Q: The target is UPF0125 protein DEO98_04195 from Legionellales, with this sequence: MHFVCALRNSMVKIEIAYVAQNQAYFYQILELPVNTTVEQALELSDIYCNFPETKTLTVGIFAKAVSRTQLLVTGDRIELYRPLTLNPKDRRKLLSKSSKKA

The starting design is a 91-residue minibinder: QNEEEEEELEEELEEFQRKFTSMLFDLFREFKENGGNPESFRQAALEIFEEFIAEVEDDDDDDDDDDNELYYLAIEDIYNQHSDVFLKQLQ

Here is the predicted structure of the unmutated complex.
Amino acid sequence: MHFVCALRNSMVKIEIAYVAQNQAYFYQILELPVNTTVEQALELSDIYCNFPETKTLTVGIFAKAVSRTQLLVTGDRIELYRPLTLNPKDRRKLLSKSSKKA
Amino acid sequence: QNEEEEEELEEELEEFQRKFTSMLFDLFREFKENGGNPESFRQAALEIFEEFIAEVEDDDDDDDDDDNELYYLAIEDIYNQHSDVFLKQLQ
Repeated sequence: MHFVCALRNSMVKIEIAYVAQNQAYFYQILELPVNTTVEQALELSDIYCNFPETKTLTVGIFAKAVSRTQLLVTGDRIELYRPLTLNPKDRRKLLSKSSKKA
Repeated sequence: QNEEEEEELEEELEEFQRKFTSMLFDLFREFKENGGNPESFRQAALEIFEEFIAEVEDDDDDDDDDDNELYYLAIEDIYNQHSDVFLKQLQ
């Protein structure tokens, strides 16, 4: 029992969640060694095979954008975000609002 | 200078997207674990949607109505991307 507890401390348990454009939902739980990065977890998962577009998407952990080189801890949920579809005109309207903050 | 302001707005909108998306993932996990029905999920998701809309409107009147519309469209796009998928999974 003591050795089993020590071995559990060498692993992290994480989730991967993504909603694709065609309403496909990807969800996978992985147990990985400590010092596994976000990118390594994605490579070990089924996500790139099933959703190759995710290779270039922004990734985050609980709403915070993270580097794909960030190390994982137990409880992390890797989230992948599809780009917003704002055109350049709409982006300039947002810039007009921002000028009031300066 | 306009380039810096545009980048700040894009980061703000992207952070907003991530917050809303992450909260929908949280809500879905909670309902799946607790056996919640699809209608209750839809109502809770709409409450989160309305909270984000209220944050965008921010009591500033008229001057920012067009900007609020852009945030509304972004939130609606995220909501539509995720809510129907999650409702389907709860059945």

Where do they meet?

A: The binder's first and third helices cover target strands bearing V19, Y25, R77 and E79, loops bearing A63, Y81 and L84, and a helix bearing R91 and L94. All structures and binding outcomes here are computed, not measured. Each variant is compared with the reference, the best design so far, and mutations always refer to the binder.

Q: What does L9I+Q89F do?

A: Predicted affinity holds about level, so the starting design remains the reference. L9 lies against target L94 and L95, whereas isoleucine, in a shifted pose, only grazes target R92. F89 rests on target Y25, as glutamine does.

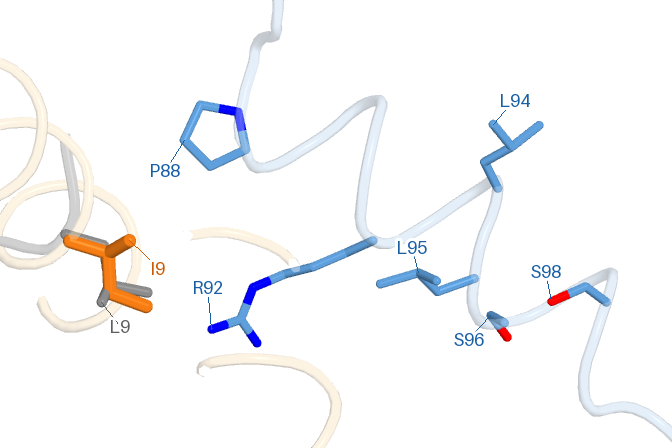
L9I near target R92, L94 and L95, with the old side chain gray, the new one orange and target residues blue. Each close-up shows one of several predicted models, with close polar atoms joined by dashes; the discussion ignores those that don't recur across predictions.

Q: And L13I+D67E?

A: Binding is predicted to stay much the same, and neither is kept. Isoleucine loosens the first helix's contact with target L84, while position 67 has no lasting partner either way.

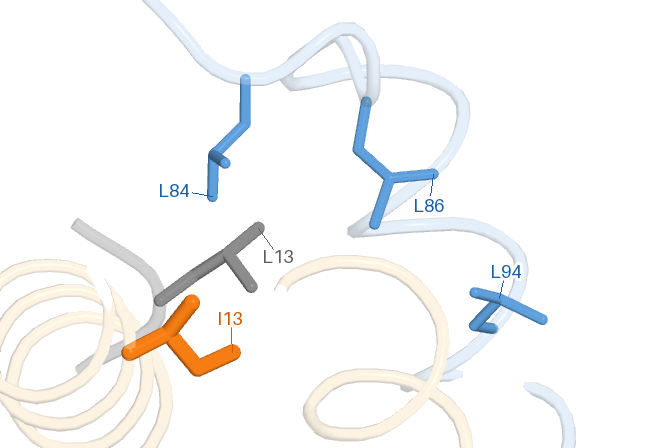
L13I with target L84, L86 and L94.

Q: What about I78V?

A: This is predicted to strengthen binding and becomes the reference. Neither side chain at this third-helix position steadily touches the target. The pose shifts and binder L13 loses its packing on target L84, so the contacts do not explain the gain.

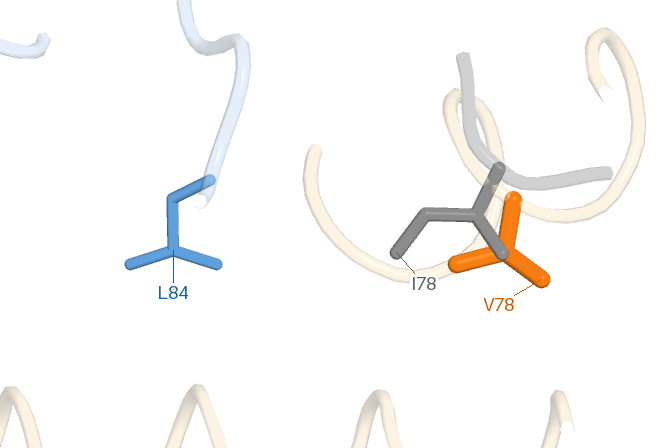
I78V with target L84.

Q: How does R18Y+H82Q fare?

A: Predicted affinity falls, and the pair is dropped. R18, on the first helix, hydrogen-bonds to the backbone of target A63. Tyrosine still lies against target A63 and Y81 but lacks that bond. Q82 retains histidine's contact with target V19. The missing bond or the missing ring could be responsible.

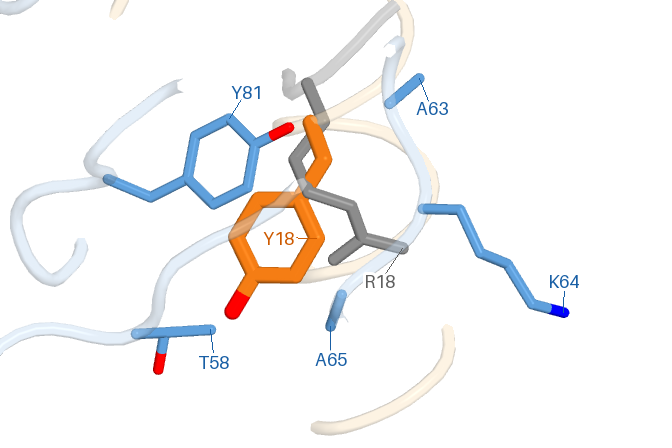
R18Y with target T58, A63, A65 and Y81.

Q: What happens with L70M?

A: Little changes in predicted binding, so the reference stands. This third-helix leucine only brushes target D90 and L94, and methionine finds no stable contact.

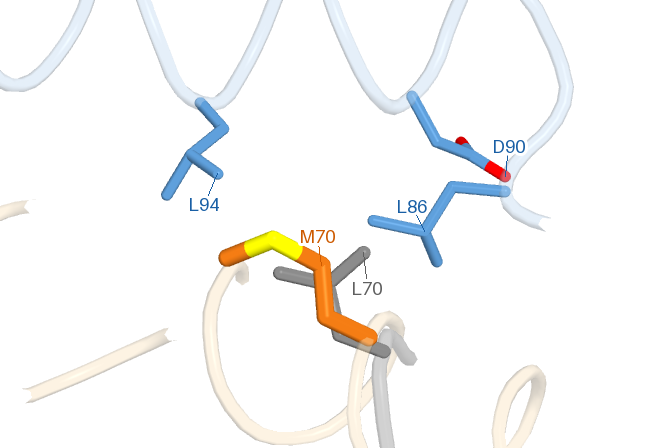
L70M with target L86, D90 and L94.

Q: And L13G+V85M?

A: Predicted affinity falls sharply, and both are discarded. Glycine removes L13's light contact with target L84 and L94 and may destabilize the first helix. V85 nestles against target V19, Q23 and Y25, while the longer methionine trades V19 for A24 in a shifted pose. Either mutation could carry the cost.

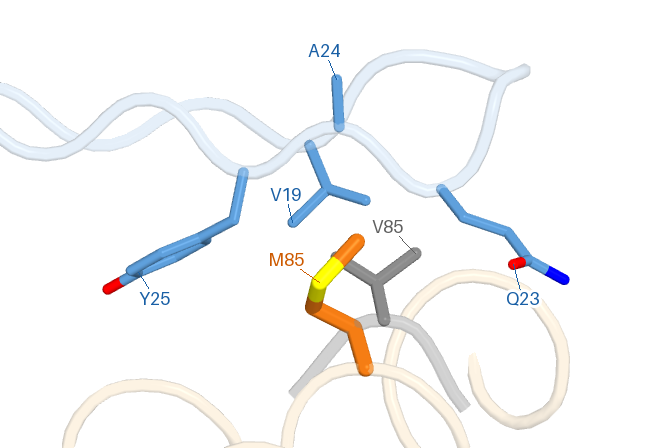
V85M with target V19, Q23, A24 and Y25.

Q: What does D64N+L70Y give?

A: It is predicted to weaken binding and is set aside. Loop residue 64 loses a faint contact with target K97. Y70 touches far more than leucine, lying against target L86, D90, R91 and L94 and hydrogen-bonding to the backbone of D90 and L94. The pose shifts, perhaps to fit the ring, and the added contacts bring no net benefit.

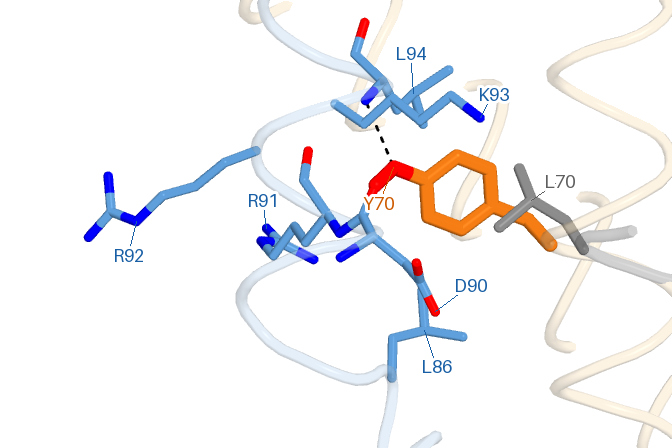
L70Y with target L86, D90, R91 and L94.

Q: What about K19E+D26S?

A: Predicted affinity rises, making this the reference, with I78V retained. E19 settles against target A63, which lysine hardly reaches. S26 replaces aspartate's salt bridge to target R77 with a hydrogen bond. Binder R29 gives up a salt bridge with target E15, but escapes the like charge of target R77 and rests on target Y27. That rearrangement may help, though neither mutation can be credited alone.

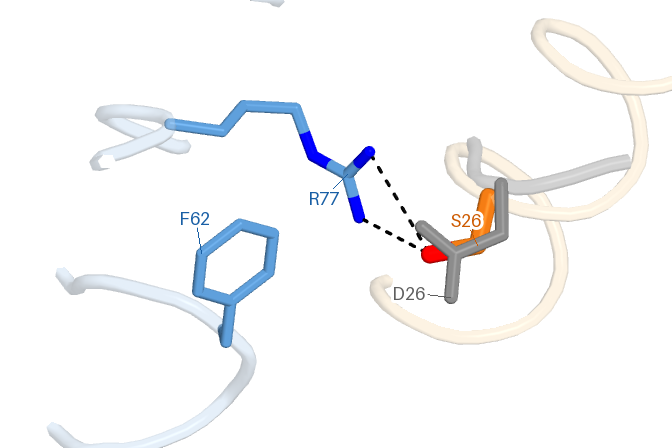
D26S with target F62 and R77.

Q: And N2S?

A: Predicted binding is essentially unchanged, and the mutation is not kept. At the start of the first helix, asparagine touches target S98 and serine does not, suggesting a dispensable contact.

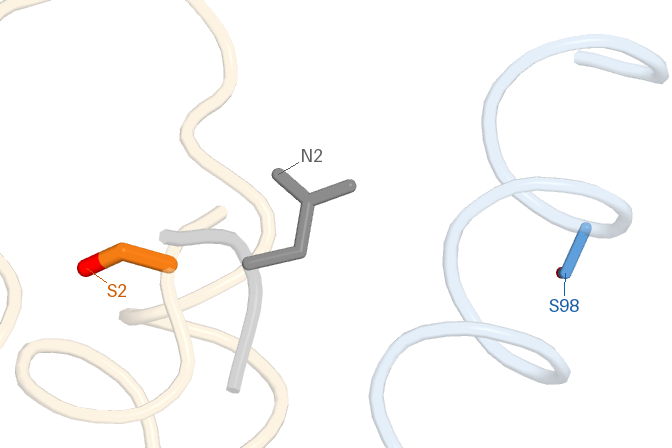
N2S with target S98.

Q: How does E6A+H82Y do?

A: The pair is predicted to strengthen binding, and both join the reference. Alanine keeps only a trace of glutamate's contact with target L95, while Y82 sits on target V19 as histidine does. Alanine favors a helix, and a larger ring may cover the valine better, but these are inferences and the effects are not separated.

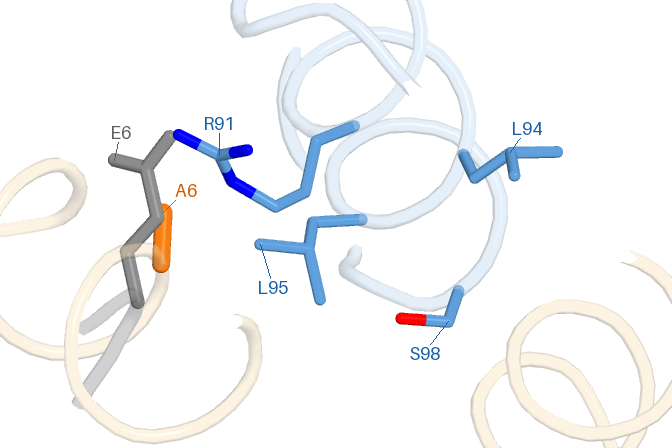
E6A with target R91, L94, L95 and S98.

Q: What about L46T?

A: Predicted affinity stays about where it is, as does the reference. This second-helix position makes no steady target contact with either residue.

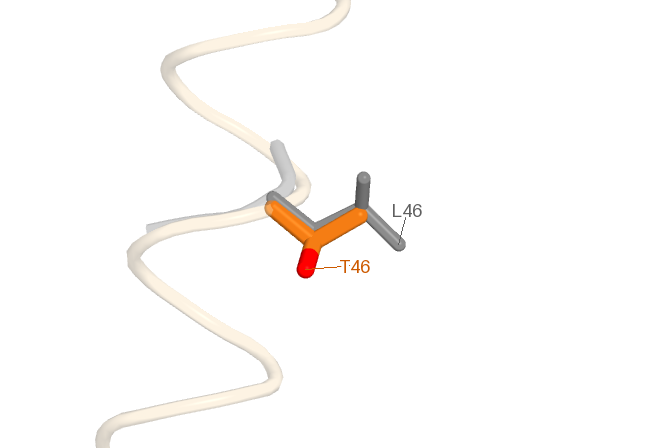
L46T, with no target residue close enough to be drawn.

Q: And D63A+Q89A?

A: Binding is predicted to weaken, so neither carries forward. Loop position 63 has no regular target partner before or after. Alanine at 89 loses the contact with target Y25 that both glutamine and phenylalanine make, a plausible cause, though D63A could matter indirectly.

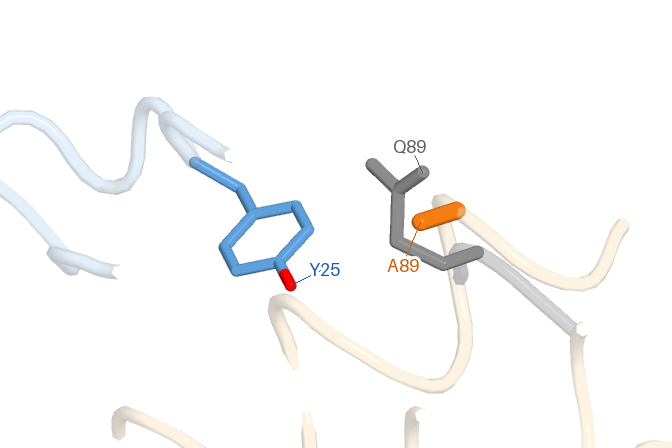
Q89A with target Y25.

Q: What does E10L+F28I do?

A: It brings a large fall in predicted affinity and is rejected. Leucine exchanges E10's salt bridge with target R91 for contact with target L94. I28 still meets target Y25, but binder F86 loses its hold on target V19 and Y25, and binder R29 leaves target Y27. Both the lost charge pair and the disturbed aromatic cluster may contribute.

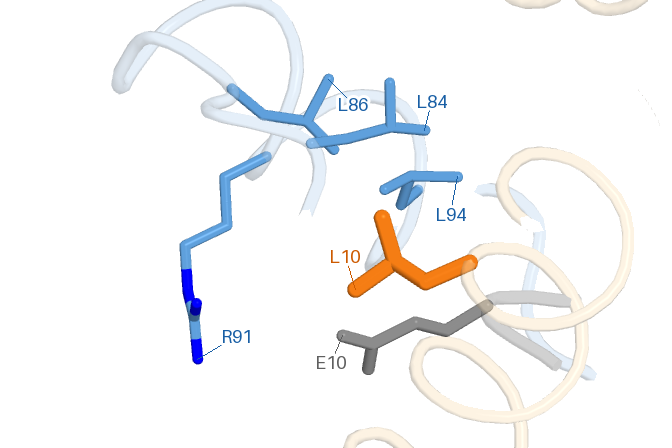
E10L with target L84, L86, R91 and L94.

Q: How does N2S fare on the current reference?

A: Predicted binding again hardly moves, and the reference stays. Here asparagine has no steady partner, while serine touches target S98 and hydrogen-bonds to its backbone, to no evident advantage.

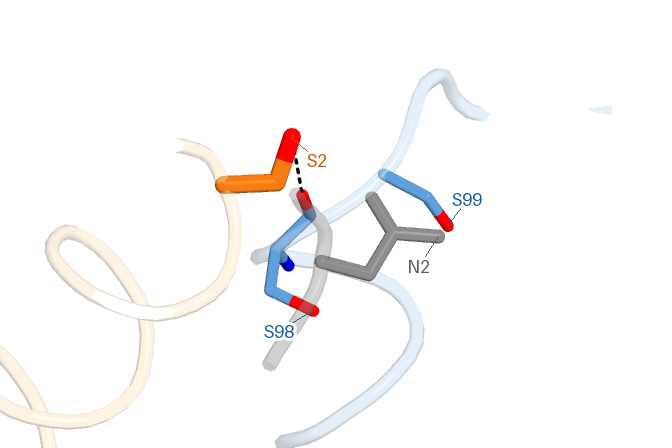
N2S with target S98 and S99, the old binder laid onto the new pose.

Q: And N2S+F28L?

A: Predicted affinity is similar, and neither is adopted. S2 skims target S98 and S99. L28 preserves phenylalanine's contact with target Y25, so a ring seems unnecessary here. Isoleucine, which branches nearer the backbone, may fit less well, but it appears only alongside E10L.

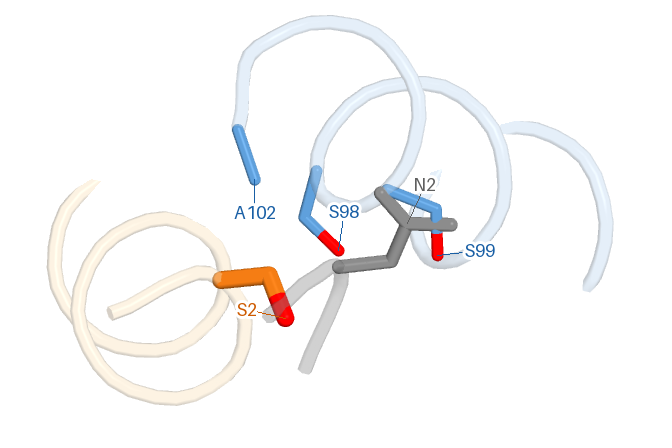
N2S with target S98, S99 and A102, the old binder laid onto the new pose.

Q: What about T21I+L73Q?

A: No clear change in binding is predicted, so the reference holds. I21 leans on target Y81 as threonine does, and Q73 gains a glancing contact with target N87 and D90. Binder E10 loses its salt bridge with target R91 here too, so that loss alone may not explain the result for E10L+F28I.

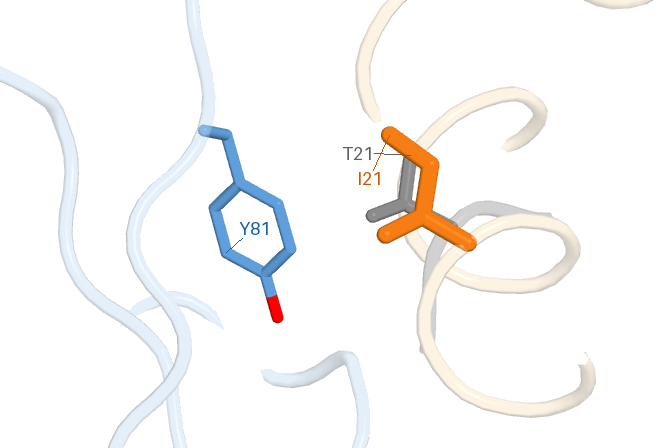
T21I with target Y81.

Q: And N2S+D59E?

A: Predicted affinity remains about even, and the pair is left out. Neither position engages the target steadily, before or after.

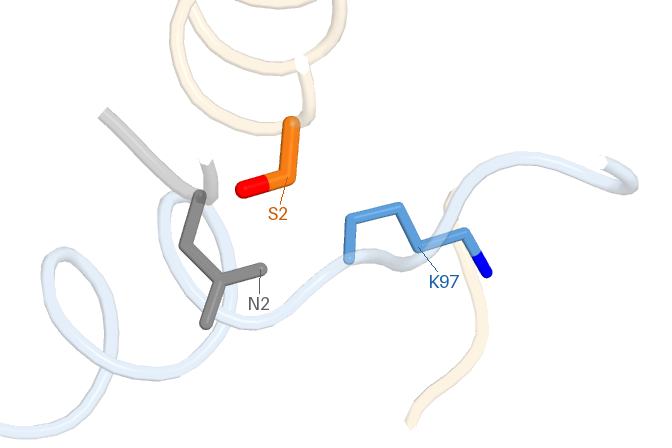
N2S with target K97.

Q: Which design is best overall?

A: The one carrying E6A+K19E+D26S+H82Y+I78V, which has a confidently modelled interface and is predicted to bind far more strongly than the start: QNEEEAEELEEELEEFQREFTSMLFSLFREFKENGGNPESFRQAALEIFEEFIAEVEDDDDDDDDDDNELYYLAIEDVYNQYSDVFLKQLQ

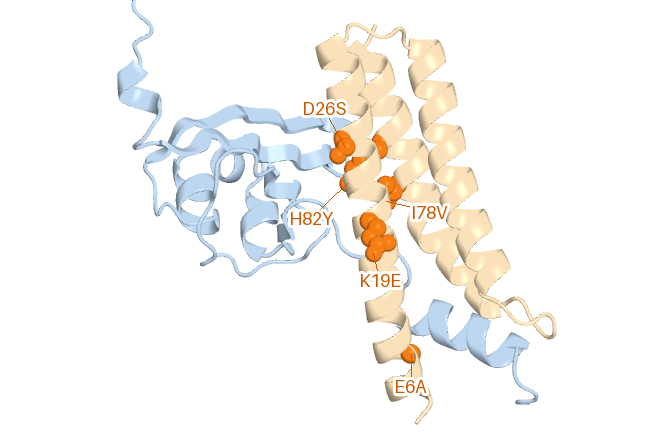
The whole final complex, with the target pale blue, the binder pale orange and side chains that differ from the start as orange spheres.

Q: What does this target want from a binder?

A: The predictions favor nonpolar cover for the target's strands. Binder F25 spans target A17, V19, R77 and E79, while Y82, V85 and F86 gather around target V19. Target Y25 accepts phenylalanine or leucine at binder position 28, and glutamine or phenylalanine at 89.

Beside that patch, the favored design uses polar side chains. Binder R18 and S22 hydrogen-bond to the backbone of target A63, S26 meets target R77, and E10 pairs with target R91. Binder L13 covers target L84, and threonine or isoleucine at 21 suits target Y81. F25, S22 and F86 are never varied, so their importance is inferred from contacts alone.

The predictions weigh most against L13G+V85M and E10L+F28I, and also against R18Y+H82Q, D64N+L70Y and D63A+Q89A, without isolating a culprit in any pair. They favor preserving the central fit over adding contacts at the edge, such as at binder positions 2 and 70.